# Swap by swap: a minibinder for an FeS cluster biogenesis protein

The target is an FeS cluster biogenesis domain-containing protein from Thermoactinomycetaceae.

Target sequence: MEIQVTGPAAKALRSKQGSETVAWRLAAVHAGCGCGEDLLFEMERDHPRPDDVWLKAEGIPFLIDPHSRSYLDRKLVVDYCEERGTFTLKSDSQIYRSHIRL

Starting binder: QTVVEKLLIKLKNKLIKKAGAEIENFRFNDDGSGVLQAFVPKKNEKKLRKLIRDIKREVKKKKKYLERAQVMLVEYNDDELELIVNLKKKQ

Computed backbone of the complex, before any changes:
């Protein structure tokens, strides 16, 4: 499993690190949003947990728990749209979440 | 056309015509997957939710041909909703 962070995304993520040395958790979360959606993807600061998969790109660490890993393709991309100020988590075959504001 | 292509093309056309959608991503991959990402004005939320129910019904009818069927509706901003649909056919 690997992760790519685009140049704009790396710049934006580094500007949001602050003084903390926490990693970004990529998580599949079950949510009751109405309209029948049961699964959402999130990107949040978190601390390591047992059995996490660690990924690193552009000097930025990411954490994925075993449950969330089962929903993610082997190659992930974190992109950033400067015009919108938002991140996208995707792969070649899927968009997991767009409009992520950190 | 694959089952994924038929479903997503139909949904895309209805989103544009009936819900005022702006299509951000619409693509098909060699592995039989397809992605549709659309932004829809919140004023058209009821029309959008009807289209979502319709596509979920059609996906259920085609379940035996599909490996993946994910439909995600989230708030994009104060005025827009974002719809993401990921489908993949069985090999």
């Amino acid at each position: 499993m690997e992760i790519q962070v685009t140049g704009p995304a790396a710049k934006a993520l580094r500007s949001k690190q602050g003084s903390e040395t926490v990693a970004w958790r990529l998580a599949a979360v079950h949510a009751g949003c109405g309209c029948g959606e049961d699964l959402l993807f999130e990107m949040e600061r978190d601390h390591p947990r047992p059995d996490d998969v660690w990924l690193k790109a552009e000097g930025i660490p990411f954490l994925i728990d075993p449950h969330s890993r089962s929903y993610l393709d082997r190659k992930l991309v974190v992109d950033y749209c400067e015009e919108r100020g938002t991140f996208t988590l995707k792969s070649d075959s899927q968009i997991y979440r767009s409009h992520i504001r950190l | 056309q694959t089952v994924v292509e038929k479903l997503l093309i139909k949904l895309k056309n209805k989103l544009i015509k009936k819900a005022g959608a702006e299509i951000e991503n619409f693509r098909f991959n060699d592995d039989g997957s397809g992605v549709l990402q659309a932004f829809v004005p919140k004023k058209n939320e009821k029309k959008l939710r009807k289209l979502i129910r319709d596509i979920k019904r059609e996906v259920k009818k085609k379940k035996k041909y599909l490996e993946r069927a994910q439909v995600m509706l989230v708030e994009y901003n104060d005025d827009e909703l974002e719809l993401i649909v990921n489908l993949k056919k069985k090999q």

Every structure and binding change here is a computer prediction, not a measurement.

## Candidate 1: Arg27→Ile

Problem: What happens when the binder's first strand trades a long, charged side chain for a branched, hydrophobic one?

Solution: The prediction is essentially unchanged, and the starting design stays. Arg27 hydrogen-bonds to the target backbone at Ser91 and Asp92. The variant cannot be placed reliably, so what isoleucine does there is unclear.

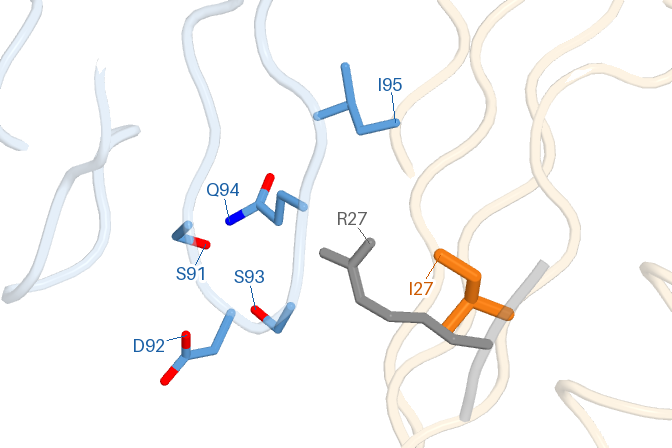
Arg27→Ile beside target residues Ser91 to Ile95, with the old side chain gray, the new one orange and the target's residues blue. The close-ups each come from a single predicted structure, whose polar contacts are dashed; the discussion ignores those that don't recur across predictions.

## Candidate 2: Arg49→Tyr

Problem: Does an aromatic ring on the binder's second helix make a difference?

Solution: The calculation has no real preference, so Arg49 stays. Neither side chain makes steady contact with the target. Elsewhere, binder Asn29 shifts its hydrogen bond from the backbone of target Asp92 to that of Ser93.

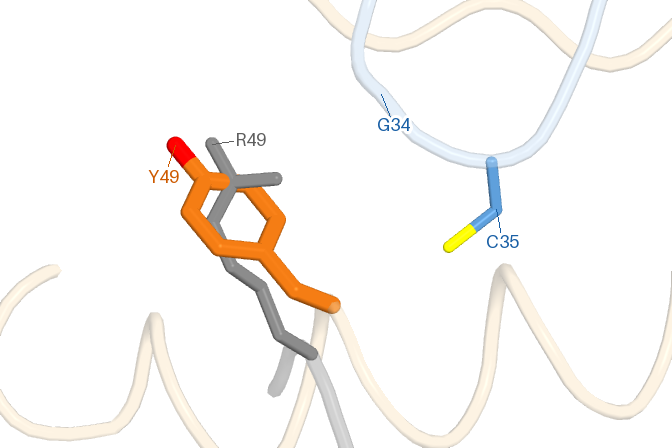
Arg49→Tyr, shown with target Gly34 and Cys35.

## Candidate 3: Gln70→Asn

Problem: How does shortening an amide side chain on the third strand play out?

Solution: The modelled interface improves greatly, making this the best design so far. Gln70 only grazes target Leu39 and Gln94, whereas Asn70 rests against Leu39 and hydrogen-bonds to its backbone. Removing a methylene probably puts the amide at a better distance for that bond.

Binder Asp31 also gains a hydrogen bond to target Ser93, while binder Arg27 and Tyr76 let go of target Asp92 and Arg84, respectively.

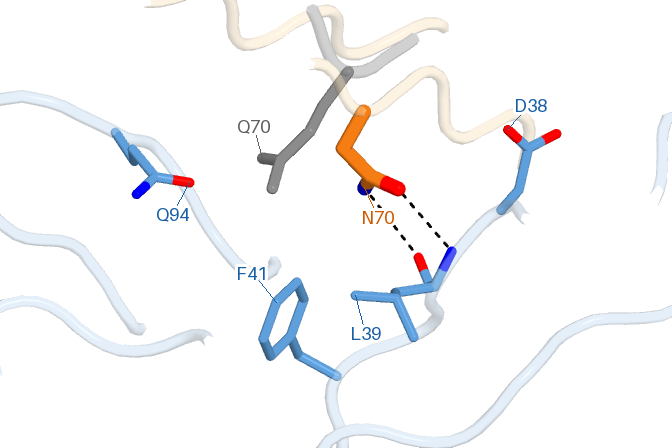
Gln70→Asn among target Asp38, Leu39, Phe41 and Gln94.

## Candidate 4: Gln37→Asn, Met72→Gln, Ile84→Leu

Problem: What comes of a shorter amide on the second strand, a new amide on the third and different branching on the fourth?

Solution: The trio comes out ahead in the prediction and is carried forward. Met72 lies against target Leu40 and Arg97; Gln72 lies against Leu39 and Leu40 and hydrogen-bonds to the target backbone at Phe41 and Tyr96. An amide can both donate and accept hydrogen bonds, which suits it to bridging these segments.

Asn37 keeps the bond to target Ser98, and Leu84 reaches target Arg97 as well as Ile95. The bridge plausibly contributes, but no swap is tested alone.

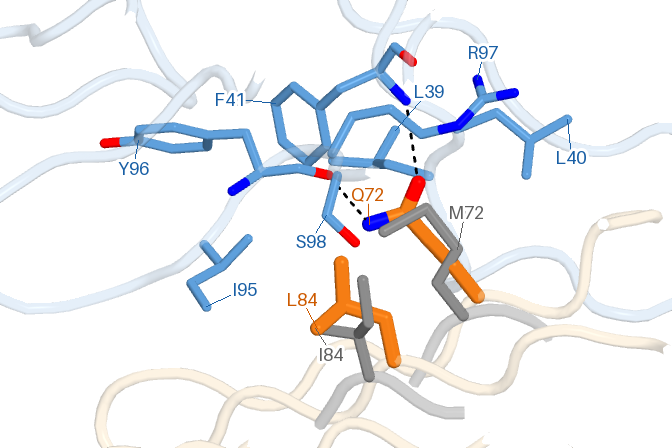
Met72→Gln and Ile84→Leu with target Leu39 to Phe41 and Ile95 to Ser98.

## Candidate 5: Phe39→Leu, Tyr76→Phe, Glu82→Leu

Problem: How does the binder's sheet respond to giving up a ring, a hydroxyl and a charge?

Solution: This candidate is strongly disfavored by the calculation and is dropped. All three original residues touch target His99. Tyr76 also hydrogen-bonds to target Arg84, and Glu82 to target Ser98 and His99. No dependable pose emerges, but the new side chains cannot form those bonds, a possible reason for the loss.

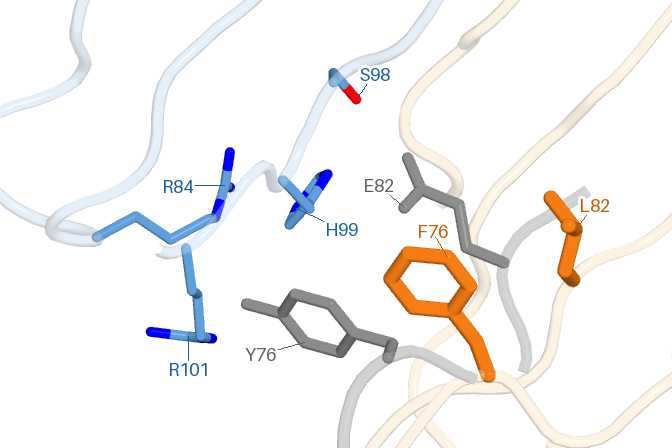
Tyr76→Phe and Glu82→Leu near target Arg84, Ser98, His99 and Arg101.

## Candidate 6: Ser33→His, Phe39→Glu, Tyr76→Glu

Problem: What if two of the sheet's aromatics become acids while a second-strand serine grows?

Solution: The combination badly underperforms in silico and is set aside. Ser33 fits against target Ser93 and bonds to its backbone, while both rings lean on target His99. Histidine may crowd the first site and glutamates may cover the second poorly, though the variant's placement is too uncertain to tell.

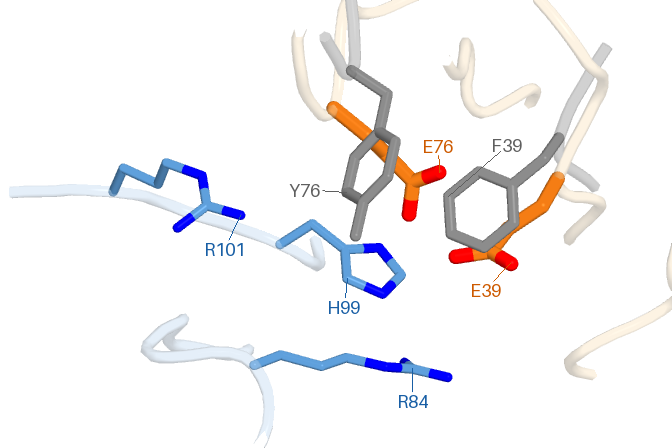
Tyr76→Glu and Phe39→Glu with target Arg84, His99 and Arg101.

## Candidate 7: Glu24→Leu, Asn37→Leu, Phe39→Trp

Problem: What does more hydrophobic surface on the first two strands do?

Solution: It is expected to hurt, and the swaps are not kept. Trp39 adds target Arg84 to the existing His99 contact, but Leu24 loses the salt bridge to Arg84, and Leu37 touches target Ser98 without the former hydrogen bond. The added packing apparently fails to repay the lost polar pairings.

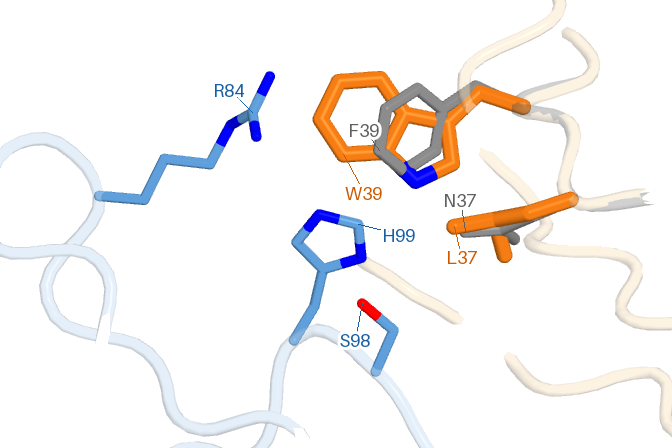
Phe39→Trp and Asn37→Leu beside target Arg84, Ser98 and His99.

## Candidate 8: Phe39→Leu, Ile55→Phe, Ala69→His

Problem: What follows from removing a ring on the second strand and adding rings to the second helix and third strand?

Solution: The set is favored by the calculation and becomes the best design so far. Leu39 gives up the contact with target His99, position 55 still has no steady partner, and His69 merely brushes target Glu37. Binder Tyr76 also loses its bond to target Arg84. These contacts do not explain the gain.

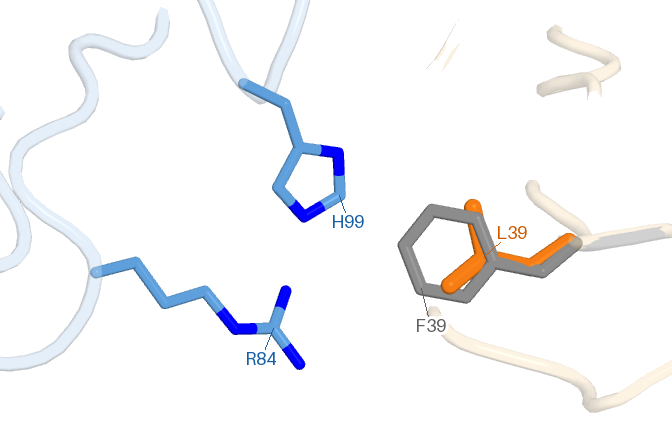
Phe39→Leu with target Arg84 and His99.

## Candidate 9: Thr2→Ser, Asn37→Gln, Asn44→Gln

Problem: Do conservative swaps in two loops and the second strand matter?

Solution: Together they come out behind in the prediction and are discarded. Neither loop position engages the target. Gln37 hydrogen-bonds to target Ser98, which Asn37 now only skims, but binder Val74 and Leu84 lose their packing against target Arg97. That loss may outweigh the added bonding.

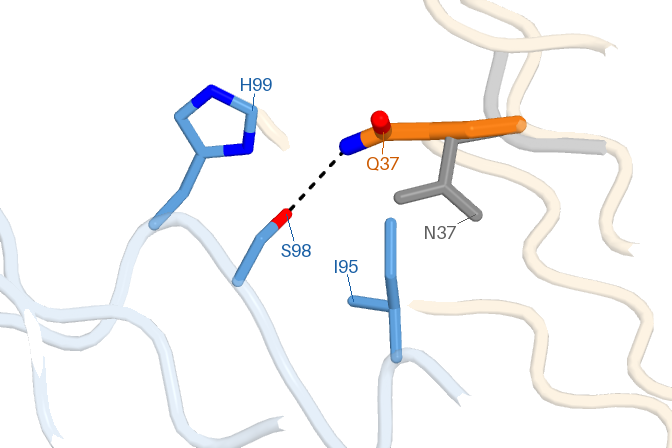
Asn37→Gln near target Ile95, Ser98 and His99.

## Candidate 10: Lys14→Arg

Problem: Does the kind of positive side chain on the first helix count?

Solution: The two designs are about level in silico, so Lys14 remains. The charge is preserved, and neither residue holds a contact with the target.

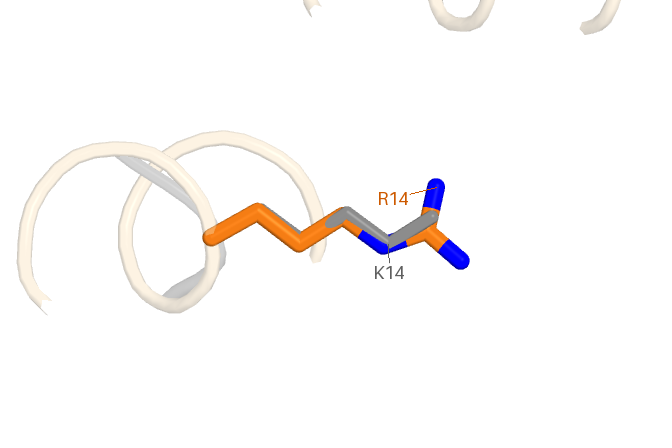
Lys14→Arg, with no target residue close enough to draw.

## Candidate 11: Gln72→His, Tyr76→Met, Glu82→Arg

Problem: How do two third-strand swaps fare alongside a charge reversal on the fourth strand?

Solution: The modelled interface deteriorates sharply, and none is adopted. The swaps replace the amide bridging target Phe41 and Tyr96, the ring against target His99 and the acid bonded to target Ser98 and His99. Any of these could matter, and there is no trustworthy pose to help distinguish them.

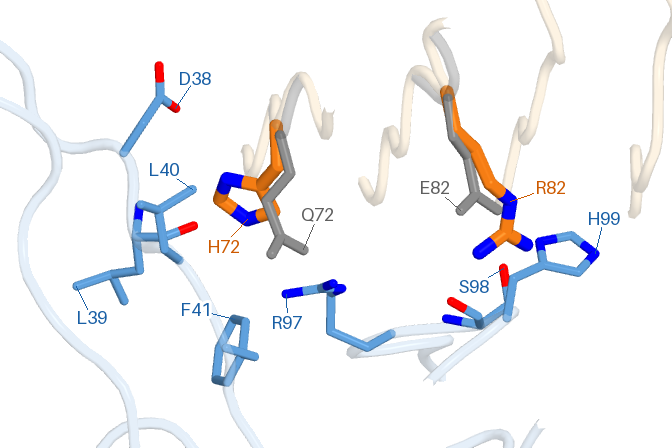
Gln72→His and Glu82→Arg laid onto the earlier design's pose, with target Asp38 to Phe41 and Arg97 to His99.

## Candidate 12: Glu24→Tyr

Problem: What is the effect of turning this first-strand acid into an aromatic?

Solution: The swap is expected to hurt severely, so Glu24 stays. Glutamate forms a salt bridge with target Arg84, which neutral tyrosine cannot reproduce. The variant's binding geometry is uncertain, but this lone swap suggests that the charge pair matters, that the ring fits poorly, or both.

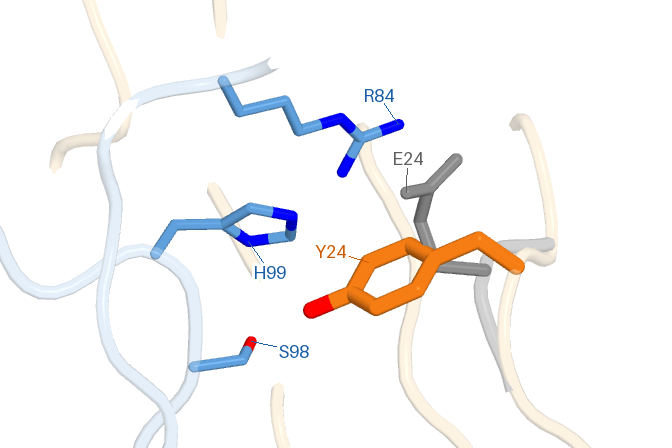
Glu24→Tyr laid onto the earlier design's pose, with target Arg84, Ser98 and His99.

## Candidate 13: Glu24→Met, Arg68→Tyr, Gln72→Met

Problem: What if three polar residues on the first and third strands become more hydrophobic?

Solution: The candidate falls far behind in the prediction and is dropped. Met24 loses the salt bridge to target Arg84, and Tyr68 exchanges one with target Asp73 for contact with target Gln94. Met72 sits against target Leu40 and Tyr96 without glutamine's bonds to the backbone. Again, packing seems a poor substitute for matched polar groups.

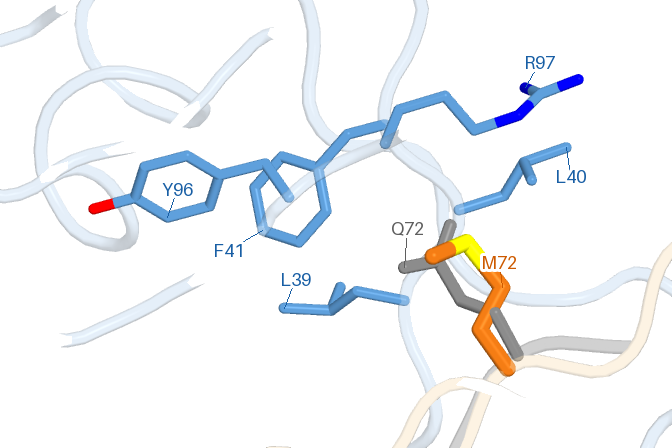
Gln72→Met among target Leu39, Leu40, Phe41, Tyr96 and Arg97.

## Candidate 14: Arg27→Met

Problem: How does a flexible, uncharged side chain fare at this first-strand position?

Solution: The calculation finds little difference, and Arg27 is retained. By now arginine only grazes the target loop around Asp92, and methionine makes no lasting contact. Together with the isoleucine result, this suggests that the position contributes little.

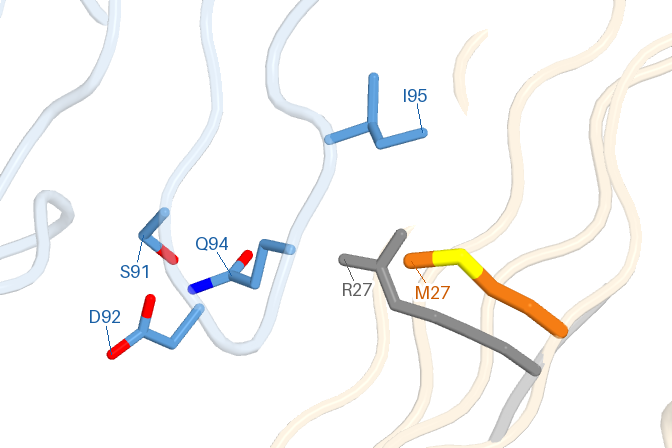
Arg27→Met beside target Ser91, Asp92, Gln94 and Ile95.

## Candidate 15: Asn70→Pro, Tyr76→Ala, Asn86→Pro

Problem: What do two prolines and an alanine do to the third and fourth strands?

Solution: They underperform in silico by a wide margin and are left out. Asn70 and Asn86 hydrogen-bond to the target backbone at Leu39 and Ile95, respectively, while Tyr76 covers target His99. Proline lacks asparagine's amide and tends to disrupt strands, and alanine has little reach. Without a reliable pose, these explanations remain tentative.

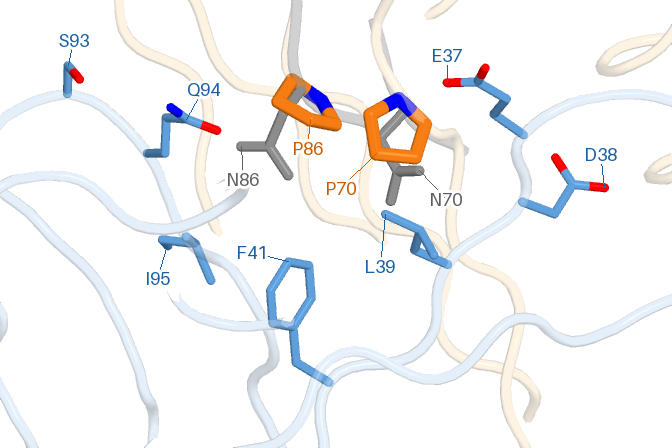
Asn70→Pro and Asn86→Pro with target residues including Leu39, Gln94 and Ile95.

## Candidate 16: Glu24→Asp, Asn29→His, Asn37→Tyr

Problem: How do the first two strands respond to a shorter acid and two new rings?

Solution: The calculation heavily disfavors the set, so it is not kept. Beforehand, Glu24 pairs with target Arg84, Asn29 bonds to the backbone of target Asp92, and Asn37 skims target Ile95 and Ser98. Aspartate may fall short, or the rings may crowd the interface; the model settles on no clear arrangement.

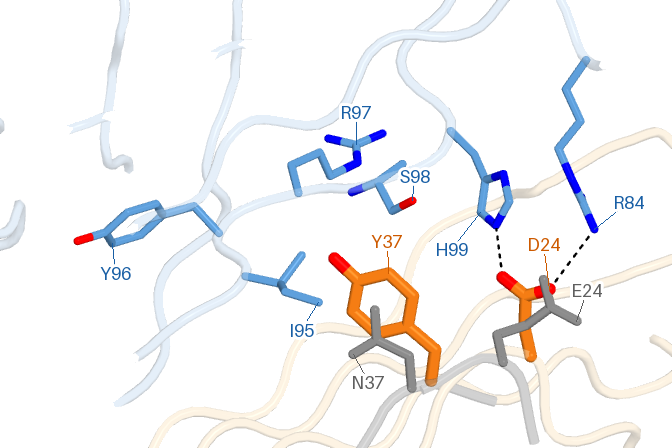
Asn37→Tyr and Glu24→Asp with target Arg84 and Ile95 to His99.

## Candidate 17: Lys47→Glu, His69→Ala, Val71→Thr

Problem: What results from a charge reversal on the second helix plus two third-strand swaps?

Solution: The prediction hardly moves, and the best design so far stands. Position 47 has no steady target contact, and position 69 goes from brushing target Glu37 to brushing Asp38. Thr71 keeps valine's hydrogen bond to target Asp38, presumably because that bond uses the binder's backbone.

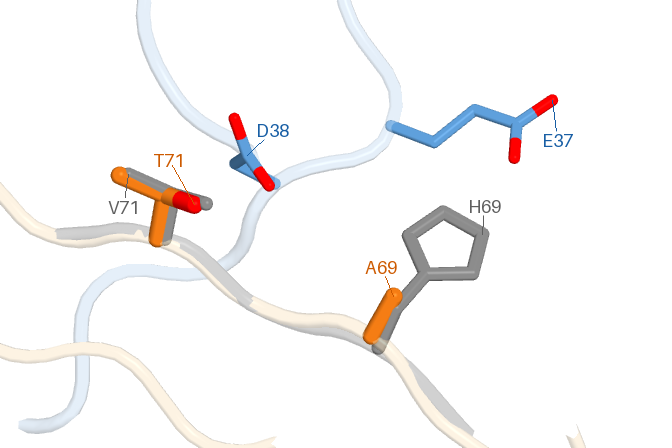
Val71→Thr and His69→Ala beside target Glu37 and Asp38.

## The resulting design

The overall best is candidate 8, which far outperforms the start in silico. It carries Gln37→Asn, Phe39→Leu, Ile55→Phe, Ala69→His, Gln70→Asn, Met72→Gln and Ile84→Leu.

Final binder: QTVVEKLLIKLKNKLIKKAGAEIENFRFNDDGSGVLNALVPKKNEKKLRKLIRDFKREVKKKKKYLERHNVQLVEYNDDELELLVNLKKKQ

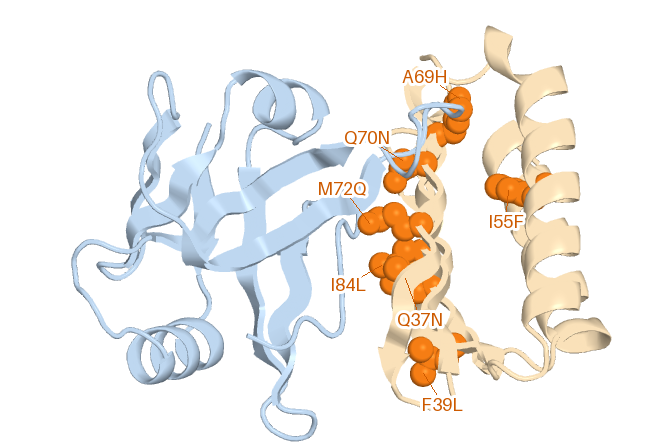
The whole final complex, with the target pale blue, the binder pale orange and side chains that differ from the start as orange spheres.

## What this target wants from a binder

The predictions favor amides that reach the target's backbone. Binder Asn70, bonded to target Leu39, has the clearest support because it is tested alone. Binder Gln72 bridges target Phe41 and Tyr96, and binder Asn86 bonds to target Ile95, though both are tested only in groups.

They also favor keeping matched polar partners, especially binder Glu24 with target Arg84. Binder Glu82 bonds to target Ser98 and His99, while binder Lys56, Lys63 and Arg68 pair with target Asp38, Glu37 and Asp73, respectively. The binder's small polar Asn29, Asp31 and Ser33 hold the target loop at Asp92 and Ser93.

Packing completes the modelled interface: binder Val35 meets target Gln94 and Ile95, binder Val74 and Leu84 meet target Arg97, and the ring of binder Tyr76 meets target His99.

The calculations argue against trading the key polar pairs for hydrophobic contact or putting prolines in the contacting strands. Every candidate that replaces binder Glu24, Tyr76 or Glu82 comes out behind, although only Glu24 is changed alone. Binder positions 14, 27 and 49 appear indifferent to the swaps tried.